Tuning a minibinder against a serine/threonine-protein phosphatase

The target is a eukaryotic serine/threonine-protein phosphatase.

Target sequence: MAQGVEIDKSKTITTDDGNKDLDKQIEQLQKGKCIAESQAKVLCRKVIEVLMEESNVQRINPPVIVCGDIHGQFYDLLELFKVGGEIPNFNYLFMGDLVNRGYHSAETFLYLLALKLRYPDRITLIRGNHESRQITQVQGLYDECIKKFGNVNIWRYCTEVFDNLPLSALIGDRLFCVHGGLSPSVNTLDQIRVIDRKQEVVLFFFWSL

Starting binder, the first baseline: MTEDEKNEEFAEEFGEKLAERLKKRTEKRGGSKEELAQILESLIVAFVFTNDEGEIVVRPLFTLEN

All structures and effects on binding described here are computed predictions, not laboratory measurements.

Round 1: what happens when the binder takes the mutations E9K and E55A?

Result: The pair is predicted to be tolerated, with no real gain, so the baseline stays. Binder position 9, in the first helix, has no lasting target contact with either charge. Position 55, in the second strand, only grazes target R174 as glutamate or alanine, which suggests its negative charge adds little.

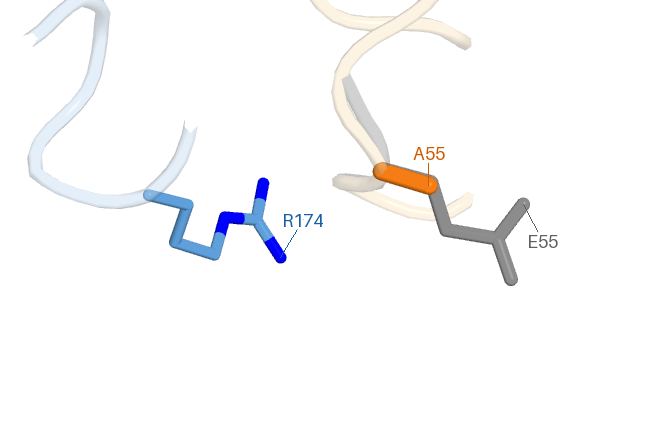
Binder mutation E55A near target R174, with the old side chain in gray, the new one in orange and the target residue in blue. Here and below, any dashes link polar atoms that lie close in one sampled model; the description keeps to bonds found in a majority of the models.

Round 2: how do K17V and R21L, both in the first helix, fare?

Result: They are strongly disfavored by the calculation. Valine at 17 keeps the contact with target V83. Leucine at 21 still touches target E79, but gives up arginine's salt bridge to it and its contact with V83. Binder L18, L22 and R25 also lose contacts, so a purely hydrophobic residue at 21 may sit poorly against this acidic target helix.

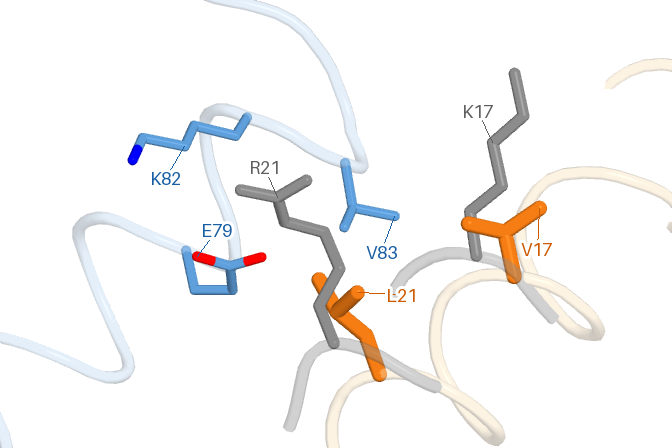
R21L and K17V beside target E79, K82 and V83.

Round 3: what about L22S with I56N?

Result: This pair is expected to reduce affinity sharply. Binder L22 rests against target D76 and E79, and the small serine holds neither. In the second strand, asparagine at 56 keeps target L175 but loses R174. Both mutations replace hydrophobic packing surface with a polar group, and either could be responsible.

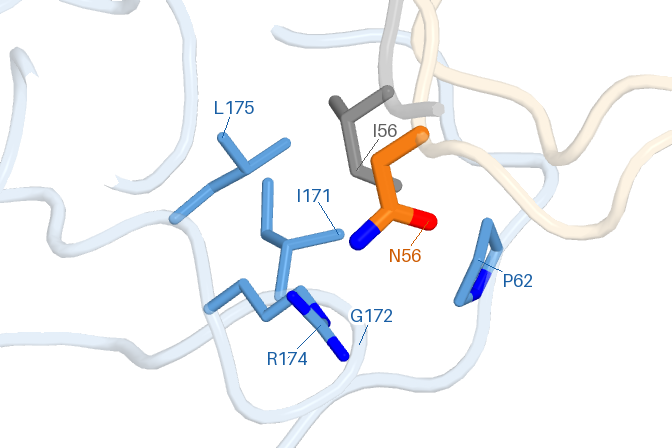
I56N with target P62, I171, G172, R174 and L175.

Round 4: do T26I and V58A change anything?

Result: By the model, binding is about as likely as before, and the baseline is retained. Neither residue at binder position 26 engages the target steadily. Alanine at 58 only brushes target L175, where valine sat snugly, so that contact appears dispensable.

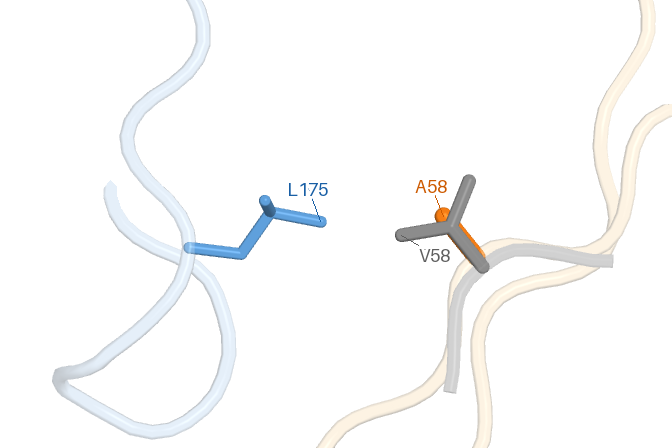
V58A next to target L175.

Round 5: what follows from F10H and R25K?

Result: The combination is predicted to be severely damaging. Histidine at 10 stays against target F90 and adds a hydrogen bond to the backbone of target G84. Lysine at 25 keeps the positive charge, but its salt bridge goes to target E79 instead of D76, and contact with target Y75 disappears. Arginine's longer reach may matter, although the more polar ring at 10 could share the blame.

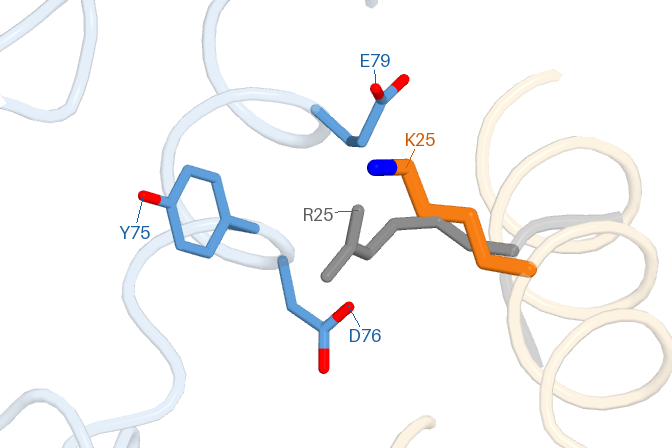
R25K facing target Y75, D76 and E79.

Round 6: how does the binder respond to L43N and A46I?

Result: It is much less likely to bind, by the model. Position 43, in the second helix, touches the target only lightly either way. Isoleucine at 46 preserves the first strand's backbone hydrogen bond to target V66 and reaches target L189, but binder V48 loses its packing against target V64 and V66. The branched side chain may unsettle the strand, though its effect is not isolated.

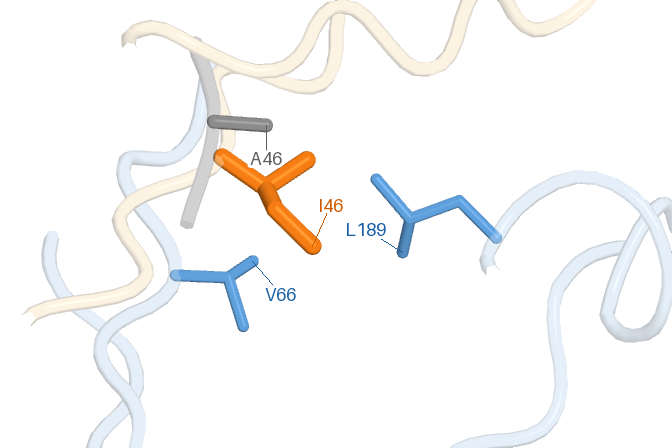
A46I with target V66 and L189.

Round 7: and if L22G is paired with A46K?

Result: The calculation heavily disfavors the pair. Lysine at 46 retains the backbone bond to target V66. Glycine at 22 has no side chain to lay against target D76 and E79, and binder L18 loses target E79 and L80. As in round 3, shrinking L22 plausibly loosens the helix's fit, and glycine also tends to destabilize helices.

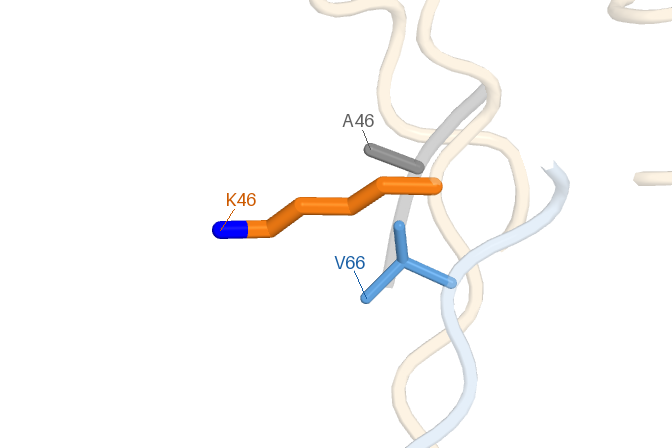
A46K beside target V66.

Round 8: what do R21E and F49V do together?

Result: They are expected to reduce affinity. Reversing the charge at 21 turns a salt bridge with target E79 into a close approach of like charges, a likely source of the penalty. Binder position 49 only skims target P62 and P63 with either side chain.

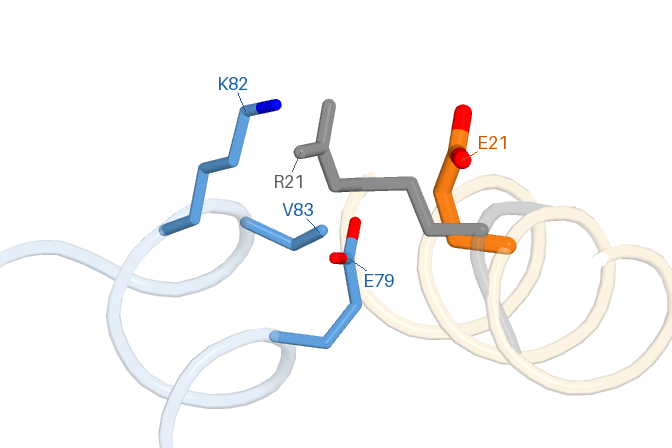
R21E near target E79, K82 and V83.

Round 9: how about F14M with A46N?

Result: The pair is predicted to be advantageous and enters the baseline. Methionine at 14 keeps target I65, V83 and G84 while letting go of L80, and binder F10 now also reaches G84. Asparagine at 46 maintains the backbone bond to target V66. Flexible methionine may fit this hydrophobic patch more easily than a rigid ring, but the contacts do not clearly explain the gain.

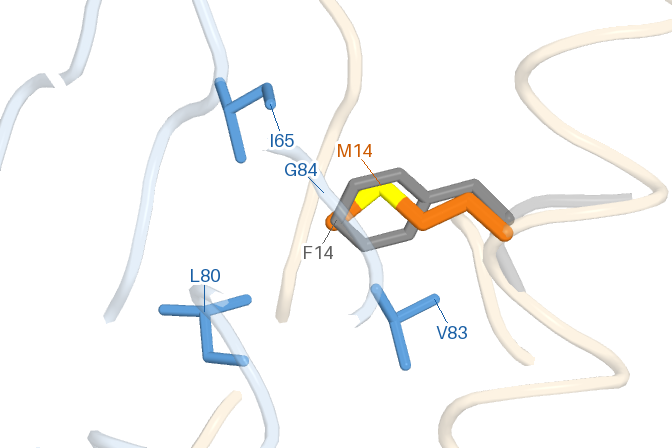
F14M among target I65, L80, V83 and G84.

Round 10: what comes of M14Y and V58I?

Result: They are disfavored by the calculation. Tyrosine at 14 adds a hydrogen bond to the backbone of target L80, and isoleucine at 58 adds contact with target F205. However, binder F10 loses target G84 and binder V45 loses target L80. A large ring at 14 may crowd its neighbors.

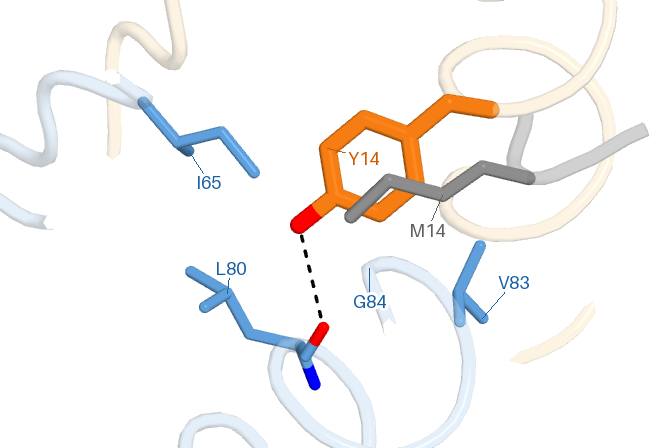
M14Y among target I65, L80, V83 and G84.

Round 11: what is the effect of R25W and F47M?

Result: A large drop in affinity is expected. Tryptophan at 25 still lies against target Y75, but loses E79 and cannot form the salt bridge to D76. Methionine at 47 leaves target P63 and just grazes V64. Both replacements tried at 25 forfeit the D76 bridge, which hints at its importance, although neither comes alone.

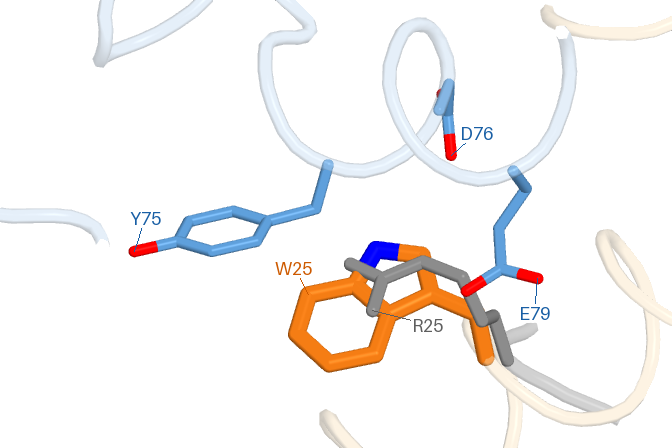
R25W facing target Y75, D76 and E79.

Round 12: how do V48A and I56F play out?

Result: They are predicted to be highly damaging. Alanine at 48 keeps the backbone bond to target V64 and contact with I171, but no longer nestles against V64, V66 or L175. Phenylalanine at 56 adds contacts with target P62 and I171. Extra bulk there apparently cannot make up for valine's fit in this hydrophobic patch, or is itself a burden.

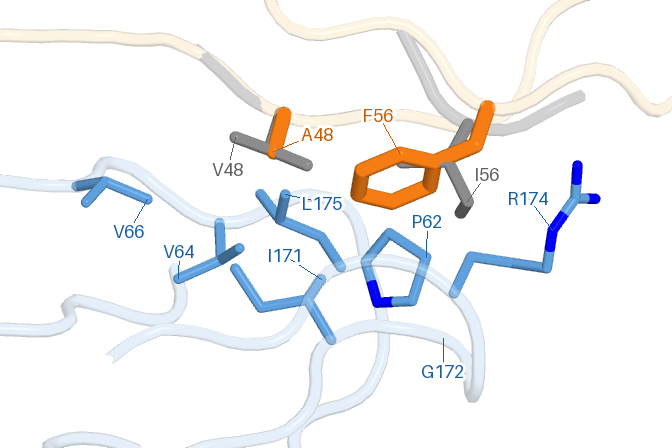
V48A and I56F with target P62, V64, V66, I171, R174 and L175.

Round 13: what if R21V accompanies L43Y?

Result: The model makes binding far less likely. Valine at 21 still touches target E79, but loses the salt bridge and the contacts with target K82 and V83. Tyrosine at 43 gains a hydrogen bond to target D76, while the backbone bond to target G68 is lost. Binder L22 also loses D76, so the new ring may be intruding on the first helix's territory.

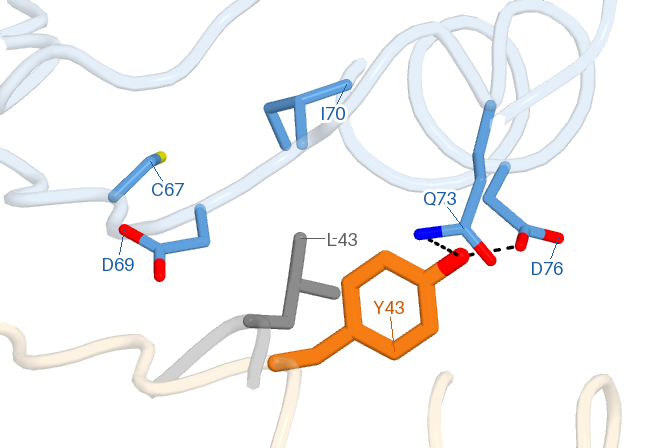
L43Y with target C67, D69, I70, Q73 and D76.

Round 14: where do R21Y and S42D lead?

Result: They are expected to enhance affinity, and both are carried forward. Tyrosine at 21 lies against target D76 and E79, hydrogen bonding to D76 and the backbone of Y75. Aspartate at 42 keeps the backbone bond to target D69, despite their like charges, and binder R29 gains a hydrogen bond to target Q73. The salt bridge at 21 thus seems replaceable, perhaps because tyrosine combines broad packing with a hydrogen bond donor, unlike leucine, valine or glutamate.

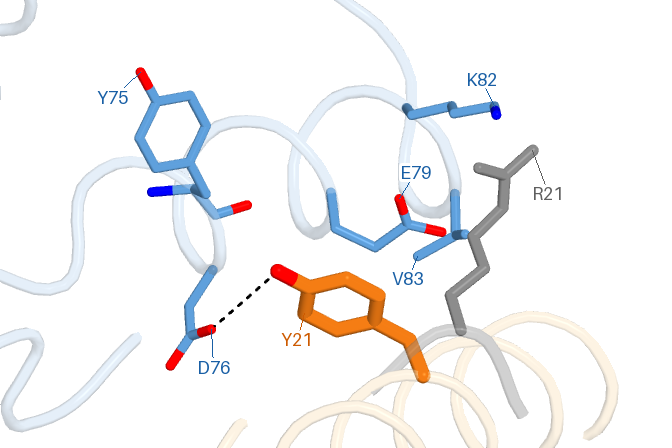
R21Y along target Y75, D76, E79, K82 and V83.

Round 15: what happens with I44A and F47Y?

Result: The calculation favors this design, which becomes the baseline. Position 44 only brushes target V66 and G68 in either form, and tyrosine at 47 covers target P63 and I65 as phenylalanine did. Binder L43 gains target I70, while binder Y21 loses its hydrogen bond to target D76 and binder V48 loses target V66. These shifts offer no clear explanation.

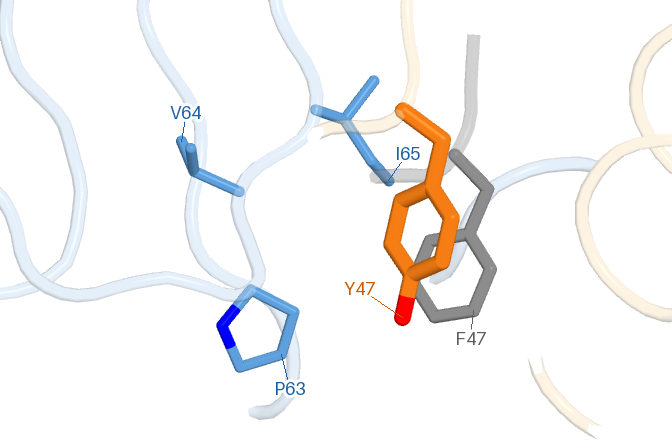
F47Y over target P63, V64 and I65.

Round 16: how do V48G and F49D, neighbors in the first strand, fare?

Result: They are predicted to be very damaging. Glycine at 48 retains the backbone bond to target V64 but loses the packing against V64, I171 and L175. Aspartate at 49 hardly reaches target P63, where phenylalanine had settled. Together with round 12, this suggests that backbone pairing needs support from hydrophobic side chains.

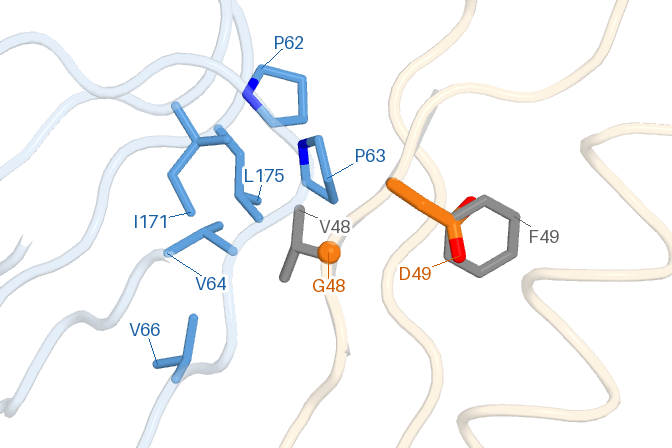
V48G and F49D with target P62, P63, V64, V66, I171 and L175.

Round 17: what about D42S with V58A?

Result: The mutations are predicted to be tolerated, and the baseline stands. Serine at 42 keeps the backbone bond to target D69 and removes the like-charge pairing, while alanine at 58 again loosens contact with target L175. The indifference at 42 points to R21Y as the likelier source of the gain in round 14.

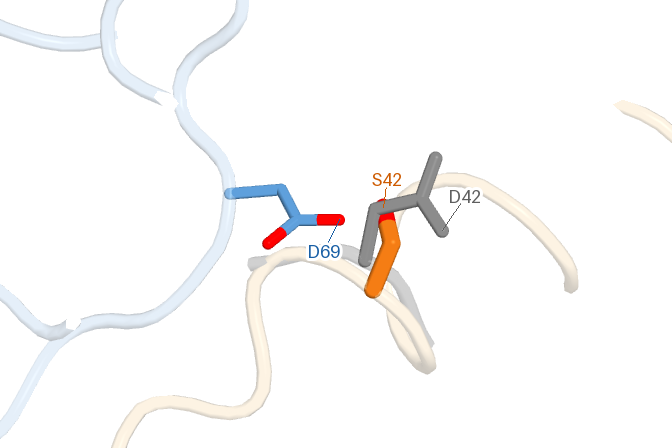
D42S beside target D69.

The best design overall is that of round 15, carrying F14M, R21Y, S42D, I44A, A46N and F47Y. The calculation strongly favors it over the start and predicts its interface with confidence.

Final sequence: MTEDEKNEEFAEEMGEKLAEYLKKRTEKRGGSKEELAQILEDLAVNYVFTNDEGEIVVRPLFTLEN

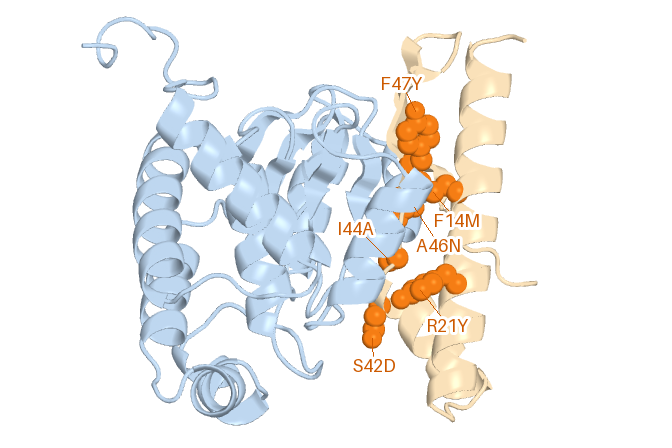
The final complex, with the target in pale blue, the binder in pale orange and side chains that differ from the start as orange spheres.

Against this target, the predictions favor a first helix with two kinds of chemistry. Binder F10, M14 and L18 supply hydrophobic side chains for target I65, L80, V83 and F90, and the favored designs have methionine rather than a ring at 14. Farther along, binder Y21, L22 and R25 meet the acidic surface around target D76 and E79. That surface appears to want a large hydrogen bond donor at 21, leucine's bulk at 22 and arginine at 25.

The predictions also favor backbone hydrogen bonds from binder positions 42, 43, 46 and 48 to target D69, G68, V66 and V64. These are backed by aromatic rings at 47 and 49 over target P63, valine at 48 against target V64, I171 and L175, and isoleucine at 56 by target R174. Binder positions 9, 26, 42, 55 and 58 accept the replacements tried. Because mutations come in pairs, individual blame is uncertain, but the model argues against shrinking 22 or 48, placing aliphatic or acidic residues at 21, replacing L43 with asparagine or tyrosine, and giving up the salt bridge from binder R25 to target D76.